# An antibody Fv against archaeal ribosomal protein eS27

The binder covers a group of strands and their adjoining loops on small ribosomal subunit protein eS27 from a Nitrososphaeria archaeon. This surface mixes hydrophobic side chains with lysine, arginine and exposed backbone. All structures and outcomes here are computed, and none comes from a binding experiment.

Target sequence: MAKKEKILLPKPKSAFYLVECPNCKIQKIVFSHSTINVKCPSCSSILCESTGGKAIIKGNIVRRLDQV

Starting Fv: VH: QVQLQESGPGLVKPSETLSLTCTVSGGSISSGISSWGWIRQPPGKGLEWIGSILNLEIPDYNPSLKSRVTISVDTSKNQFSLKMNSMTAADTAVYYCARGGSEYDYDSGYLLPNLFDYWGQGTLVTVSS VL: QSALTQPPSVSGAPGQRVAISCTGSSADVGPSGHVHWYQQLPRTAPKLLIYGNSKRASGVPDRFSGSQSGTSASLVITGLQPEDEADYFCQSDDFIPLGTVFGTGTKVTVL

Predicted structure:
């Protein structure tokens, strides 16, 4: 069978996370593919670093909030 | 467009339990990431947040009321409910249900779950013997 | 749970400017905090007016504006109209750990 030239690549899944600031314990909902660095509103600690794709979550993930 | 309507008794005896239901129409409570909240207002006074349920799974309550409040959801009826135990005269108020919108704030990078963009009309609950 | 502090009342003549303050801790109202404002006409439910400190909700006239500095937020109404007579509430979306708190409320009277 010589017709299998297409490769289906997994696409990144996006999500919303409930993230706790490790310093002041405020909880905020951040996007997995944030286009900006996300800061704690109380202490300015970085909760999430933007990359250009999947962001790096720096705060403590409390819960993943998916549409169910 | 989303509409909310409170239902339940207008009169509750002291020490009894209040049960209120909010019926959501024009949209599903299962759609999107939203917060579903209860807010009350004593006559002539300000607004007090009672509690909300985030994403149908994470309840959060006003610390001063937490010991006697429960918020629950019935997705099959598109409803959410408030149960408040041990009612007193101080609990006499108009009770509102509201939707906390899933508005994304691009400046901060958060969702704002306590941004109440839709409110019910309110129902007066009087606590009297 | 403590409320955010607002003046009990403010007044102005038609066409004048009024301002309503909303004061709390830096965790509730801070440089990157989120304050929302609601208008409540007599015997009606509150209506969203301003969100995220300064953004107007759909259909809200541009004579309503919001700002935030330090531990304080402000709602300003310019060109005051008779229909602006209402109660106004601030709300913090940055309550620790998760949740919200409303301000004490301000009655605006149009003279």
């Amino acid at each position: 069978m010589a017709k299998k030239e297409k490769i289906l690549l997994p696409k990144p899944k996006s999500a919303f996370y409930l993230v706790e600031c490790p310093n002041c314990k405020i909880q905020k909902i951040v996007f997995s593919h944030s286009t900006i660095n996300v800061k704690c509103p109380s202490c300015s600690s970085i909760l999430c670093e933007s990359t250009g794709g999947k962001a790096i979550i720096k705060g403590n993930i409390v819960r993943r909030l998916d549409q169910v | 467009q989303v509409q909310l309507q409170e239902s339940g008794p207008g009169l509750v005896k002291p020490s009894e339990t209040l049960s209120l239901t909010c019926t959501v129409s024009g949209g599903s409570i299962s759609s999107g990431i939203s917060s579903w909240g209860w807010i009350r207002q004593p006559p002539g006074k300000g607004l007090e947040w009672i509690g909300s349920i985030l994403n149908l799974e994470i309840p959060d309550y006003n610390p001063s009321l937490k010991s006697r409040v429960t918020i629950s959801v019935d997705t099959s009826k598109n409803q959410f409910s408030l149960k408040m135990n041990s009612m007193t005269a101080a609990d006499t108020a108009v009770y509102y249900c509201a939707r906390g919108g899933s508005e994304y704030d691009y400046d901060s990078g958060y969702l704002l779950p306590n941004l109440f963009d839709y409110w019910g009309q309110g129902t007066l609950v009087t606590v009297s013997s | 749970q403590s409320a955010l502090t607002q003046p009990p009342s403010v007044s102005g003549a038609p066409g004048q400017r009024v301002a309503i303050s909303c004061t709390g801790s830096s965790a509730d109202v801070g440089p990157s905090g989120h304050v929302h404002w609601y208008q409540q006409l007599p015997r009606t439910a509150p209506k969203l007016l301003i969100y995220g400190n300064s953004k107007r909700a759909s259909g809200v006239p541009d004579r309503f504006s919001g700002s935030q500095s330090g531990t304080s937020a402000s709602l300003v109404i310019t060109g005051l109209q008779p229909e602006d007579e209402a109660d106004y509430f601030c709300q913090s979306d940055d309550f620790i750990p998760l949740g919200t708190v409303f301000g004490t409320g301000t009655k605006v009277t149009v003279l």

Numbering is sequential along each chain, and binder residues are labelled heavy or light. At the start, heavy CDR-H2 meets the target's I29, R63 and L65. CDR-H3 reaches across target F16, F31, V38 and the strand carrying K28 and I29, while light CDR-L3 follows that strand from K25 to K28.

## The light-chain loops and CDR-H2

Trial 1 makes light D94->Y, replacing an aspartate that forms a salt bridge with target K28 and rests against P41. Predicted affinity is essentially unchanged, and the starting design stays. The tyrosine only grazes K28, while heavy I33 and heavy N55 gain contacts at target D66 and L65. The salt bridge may be dispensable, or those gains may offset its loss.

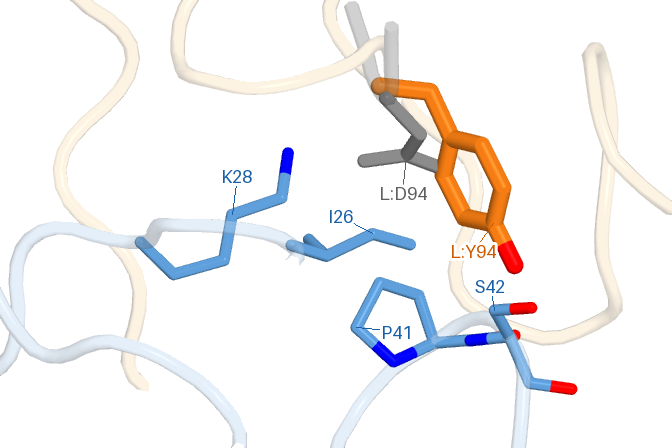
Light D94->Y beside target I26, K28, P41 and S42, with the old side chain gray, the new one orange and target residues blue. Throughout, dashed lines are the polar contacts of just the one model drawn; the text goes by what most predictions agree on, which may be fewer bonds.

Trial 2 combines heavy L56->G, light A57->P and light I96->N. Only the isoleucine has steady contacts, lying against target K25 and I26. The variant ranks higher, and all three mutations carry forward. Light N96 hydrogen-bonds to the backbone of target Q27, though light P97 loses its own bond there. Heavy I33, L54 and N55 make new contacts around target L65 and D66. An amide suits exposed backbone, but the other two mutations could help by reshaping their loops, so the credit cannot be assigned.

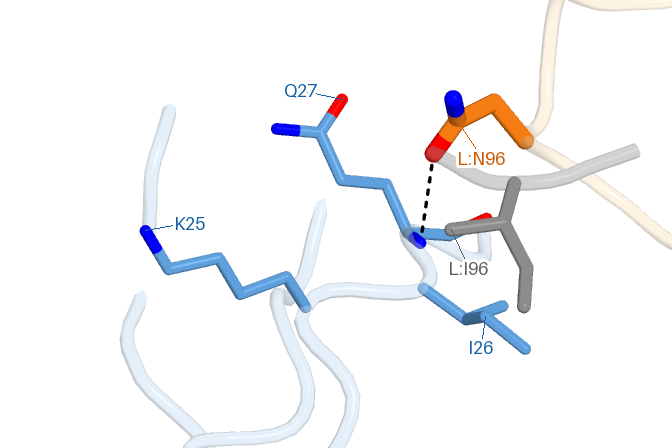
Light I96->N near target K25, I26 and Q27, with the old binder laid onto the new pose.

Trial 3 tests heavy L54->M, where the leucine packs against target L65. Predicted affinity is much lower than for the best design so far. The methionine lies against target I29 instead, and heavy N55 loses its hydrogen bond to the L65 backbone. A branched leucine probably fits this hydrophobic patch better than a longer, more flexible chain.

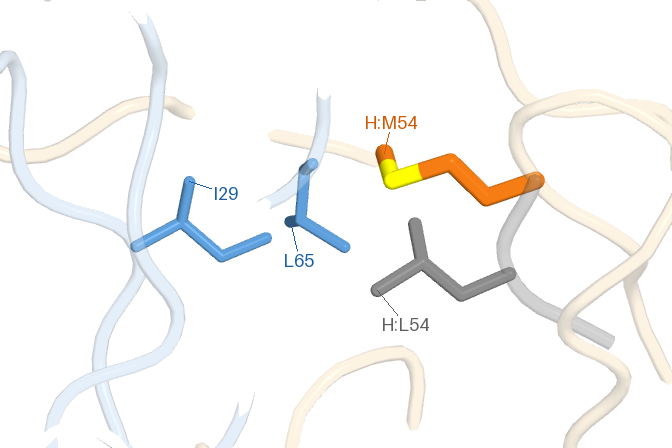
Heavy L54->M with target I29 and L65.

Trial 4 pairs light H34->Y with light N96->Y. The histidine has no steady contact, and the asparagine bonds to the target's Q27 backbone. By the model, the variant is far less likely to bind, and no reliable pose emerges. A ring at light position 96 might crowd the strand, but either mutation could be responsible.

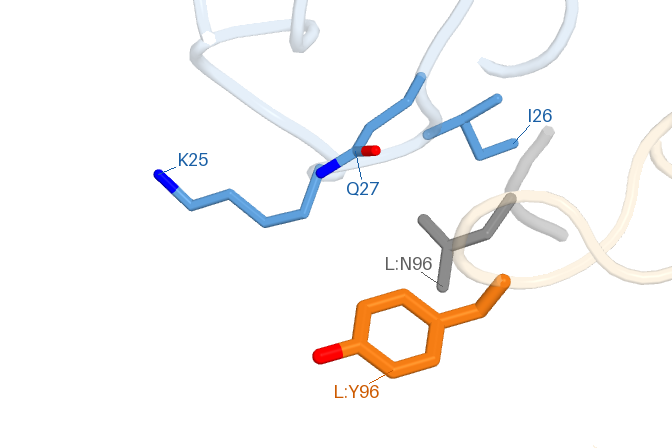
Light N96->Y near target K25, I26 and Q27.

Trial 5 introduces light F95->R at a residue that only brushes target I26 and Q27. The mutation is predicted to be harmless, but offers no gain and is not kept. The arginine likewise just skims I26, which may explain why such different side chains fare alike.

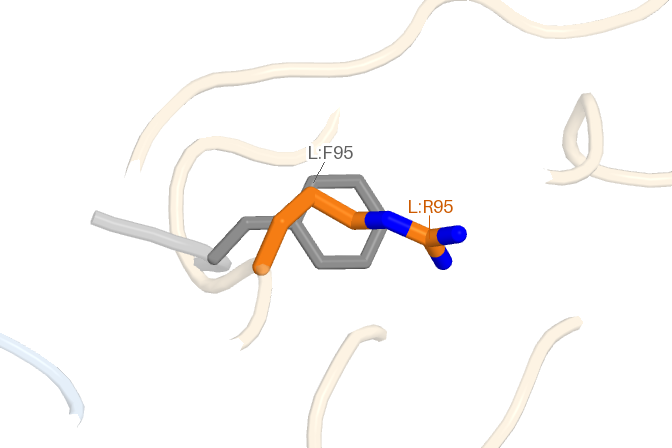
Light F95->R, with no target residue close enough to be drawn.

## CDR-H3 and the rim near target P41

Trial 6 makes heavy E103->Y and heavy L115->Y, both at positions without steady target contact. The pair is predicted to be helpful and joins the best design so far. Neither tyrosine engages the target, although heavy I58 now meets target L18 and light F95 meets S42. The effect may be indirect, through support of CDR-H3, but the contacts do not settle how it arises or which mutation matters.

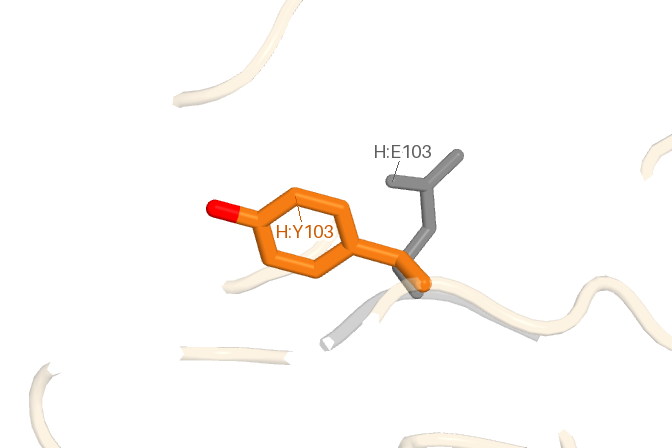
Heavy E103->Y, with no target residue near enough to appear.

Trial 7 changes a proline that sits against target I29, through heavy P113->V. Predicted affinity is higher, and the valine is retained. It keeps the I29 contact while the light chain gains three interactions: light A27 touches target S42, light D93 forms a salt bridge with target K28, and light P97 regains its backbone hydrogen bond with target Q27. Valine stays hydrophobic but lacks proline's ring constraint, which may let both chains settle more closely onto the target.

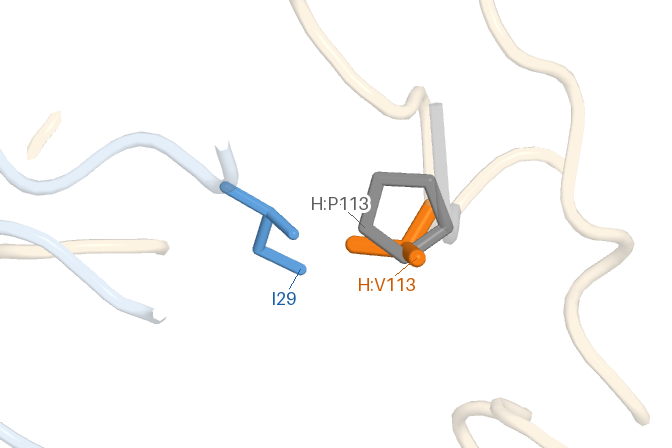
Heavy P113->V next to target I29.

Trial 8 tests light S32->N, where the serine rests on target P41. The variant ranks about level with the best design so far, so serine stays. Asparagine makes the same contact, suggesting that this edge accepts either small polar residue.

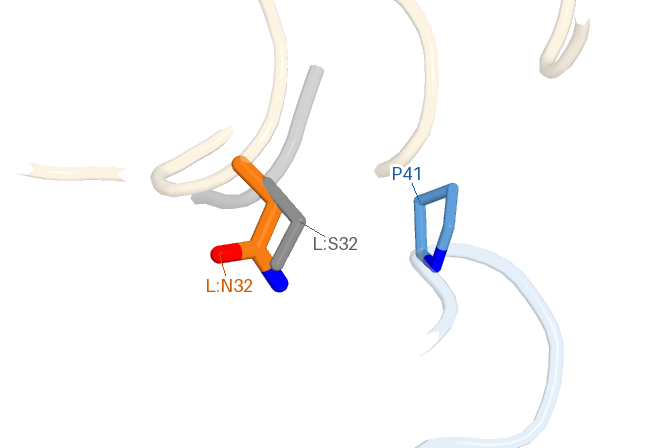
Light S32->N next to target P41.

## CDR-H3 and CDR-L3 along the target's strands

Trial 9 combines heavy G109->M, heavy Y110->S and light L98->S. The glycine lies lightly against target I29, V30, F31, I36 and V38. The tyrosine packs against target K28 and V38 and hydrogen-bonds to the K39 backbone, and the leucine covers target L18 and Q27. The variant ranks far lower, and the model cannot place it with confidence. Removing two large contacting side chains while adding bulk at the glycine offers several possible causes.

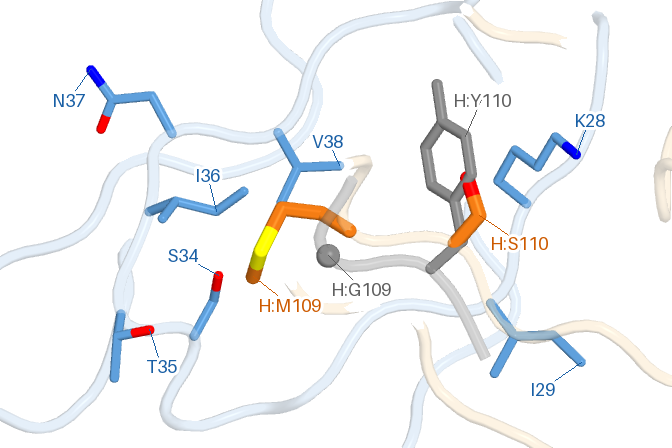
Heavy G109->M and Y110->S, laid onto the earlier design's pose, with target K28, I29 and S34 through V38.

Trial 10 makes heavy G109->L, light A27->V and light D93->L. Besides that same glycine, it replaces the alanine touching target S42 and the aspartate paired with target K28. The set is predicted to be very harmful. Heavy L109 packs against target I36 and V38, but light V27 hardly reaches S42 and light L93 has no steady contact. Light P97 also loses its backbone bond. Lost polar pairing and crowding are both plausible, and the trial does not separate them.

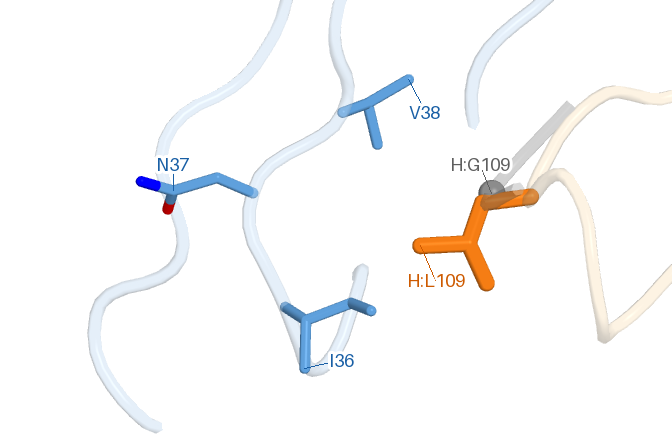
Heavy G109->L with target I36, N37 and V38.

Trial 11 brings together heavy N55->V, D107->I and L111->F. The first two residues only graze target L65 and I36, respectively, while the leucine packs against target F16 and I29 and shares a backbone hydrogen bond with I29. Predicted affinity is far lower. The phenylalanine preserves those contacts, heavy I107 still just grazes I36, and heavy V55 has no steady contact. Heavy I33, L54 and I58 each lose a hydrophobic contact, suggesting a shifted fit that cannot be traced to one mutation.

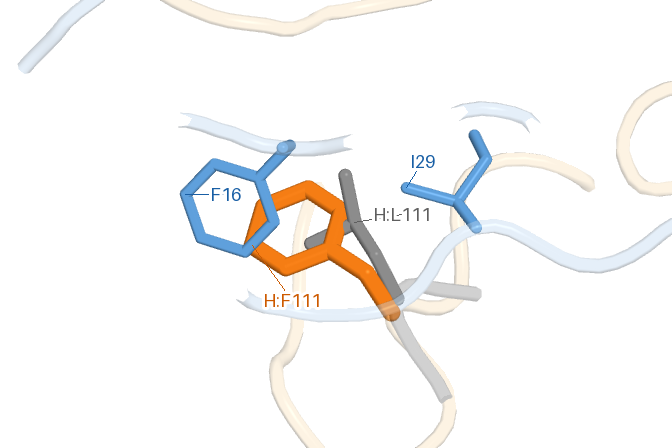
Heavy L111->F with target F16 and I29.

Trial 12 makes heavy Y110->Q alone, replacing the ring that spans target K28, V38 and the K39 backbone. The variant is much less likely to bind, by the model. Glutamine touches and hydrogen-bonds to K28 but loses V38 and K39. CDR-L3 gains contacts, while light A27 and S32 leave the target's P41–S42 loop. Tyrosine probably suits this site because it offers both a broad packing surface and a hydroxyl that can reach the backbone.

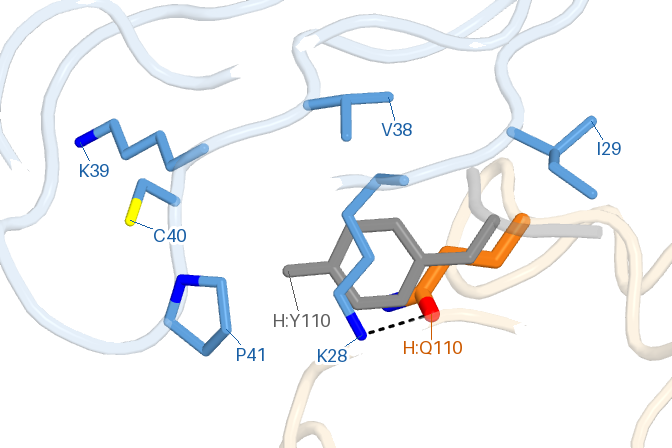
Heavy Y110->Q with target K28, I29 and V38 through P41.

Trial 13 tests heavy G109->N by itself, at the glycine that skims target I29 to F31, I36 and V38. The variant ranks far lower. Yet the asparagine packs against target F31, S34, I36 and V38 and hydrogen-bonds to S34 and the F31 backbone. These added contacts do not explain the result. Glycine may permit a backbone shape or close approach that larger residues hinder, which would also fit the methionine and leucine variants.

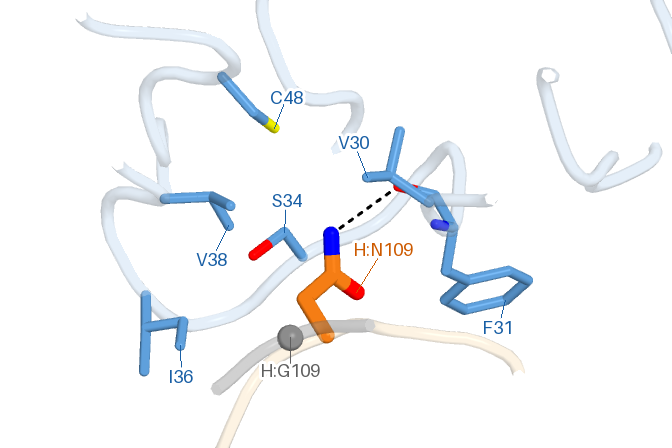
Heavy G109->N among target V30, F31, S34, I36, V38 and C48.

Trial 14 makes light P97->D, where the proline packs against target Q27 and bonds to it backbone to backbone. The mutation is predicted to be strongly harmful. Aspartate keeps the packing but loses the hydrogen bond, and the salt bridge to target K28 passes from light D93 to light D94. Proline's rigidity probably holds CDR-L3 in line with the strand.

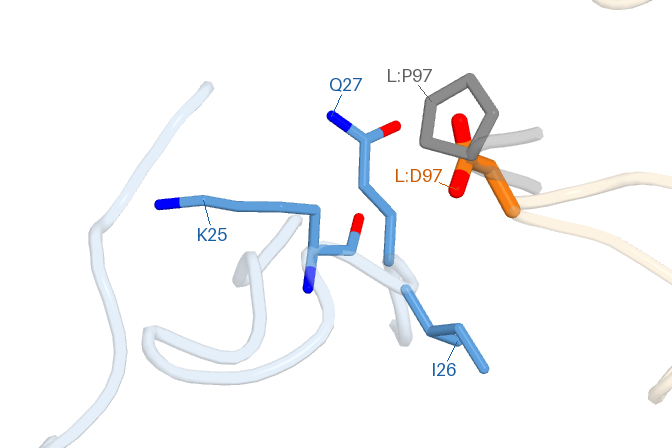
Light P97->D with target K25, I26 and Q27.

Trial 15 pairs heavy Y110->K with light L98->V, altering the tyrosine on target K28, V38 and K39 and the leucine on target L18 and Q27. Predicted affinity is much lower, with no dependable pose. Lysine removes the ring and brings positive charge near two target lysines, while valine shortens a hydrophobic contact. Either could contribute.

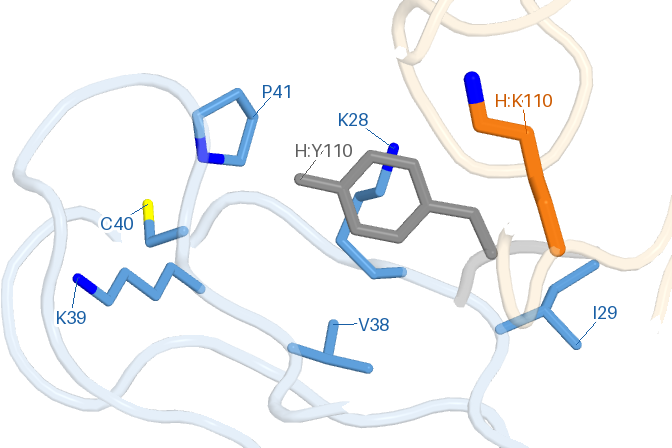
Heavy Y110->K with target K28, I29 and V38 through P41.

## The resulting interface

The best design overall comes from trial 7 and carries heavy L56->G, E103->Y, P113->V and L115->Y with light A57->P and I96->N. It ranks far higher than the start, and its interface is predicted with confidence. Of the six new residues, only heavy V113 holds a steady target contact in the final model.

Final Fv: VH: QVQLQESGPGLVKPSETLSLTCTVSGGSISSGISSWGWIRQPPGKGLEWIGSILNGEIPDYNPSLKSRVTISVDTSKNQFSLKMNSMTAADTAVYYCARGGSYYDYDSGYLLVNYFDYWGQGTLVTVSS VL: QSALTQPPSVSGAPGQRVAISCTGSSADVGPSGHVHWYQQLPRTAPKLLIYGNSKRPSGVPDRFSGSQSGTSASLVITGLQPEDEADYFCQSDDFNPLGTVFGTGTKVTVL

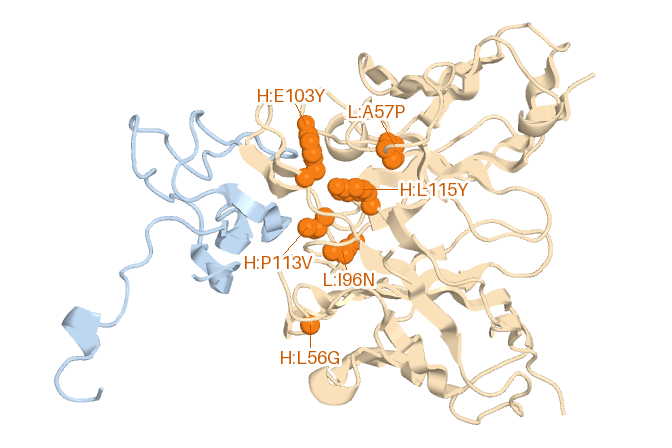
The final complex, with the target pale blue, the binder pale orange and side chains that differ from the start as orange spheres.

## What the target wants from a binder

The predictions favor hydrophobic cover over target F16, L18, I29, F31 and L65. Single mutations support leucine at heavy 54 and valine at heavy 113. Heavy I33, I58, Y104 and L111 and light L98 complete this cover, though none is tested alone. The favored design also makes backbone hydrogen bonds to target I29 and Q27 through heavy L111 and light P97, and places acids, heavy E57 and light D93, against target R63 and K28.

The model prefers tyrosine at heavy 110, glycine at heavy 109 and proline at light 97, while light 32, 94 and 95 tolerate the substitutions tried. The predictions argue against replacing the heavy Y110 ring with a flexible polar chain, giving up the rigidity of light P97, or adding a side chain at heavy 109, even one that makes more contacts.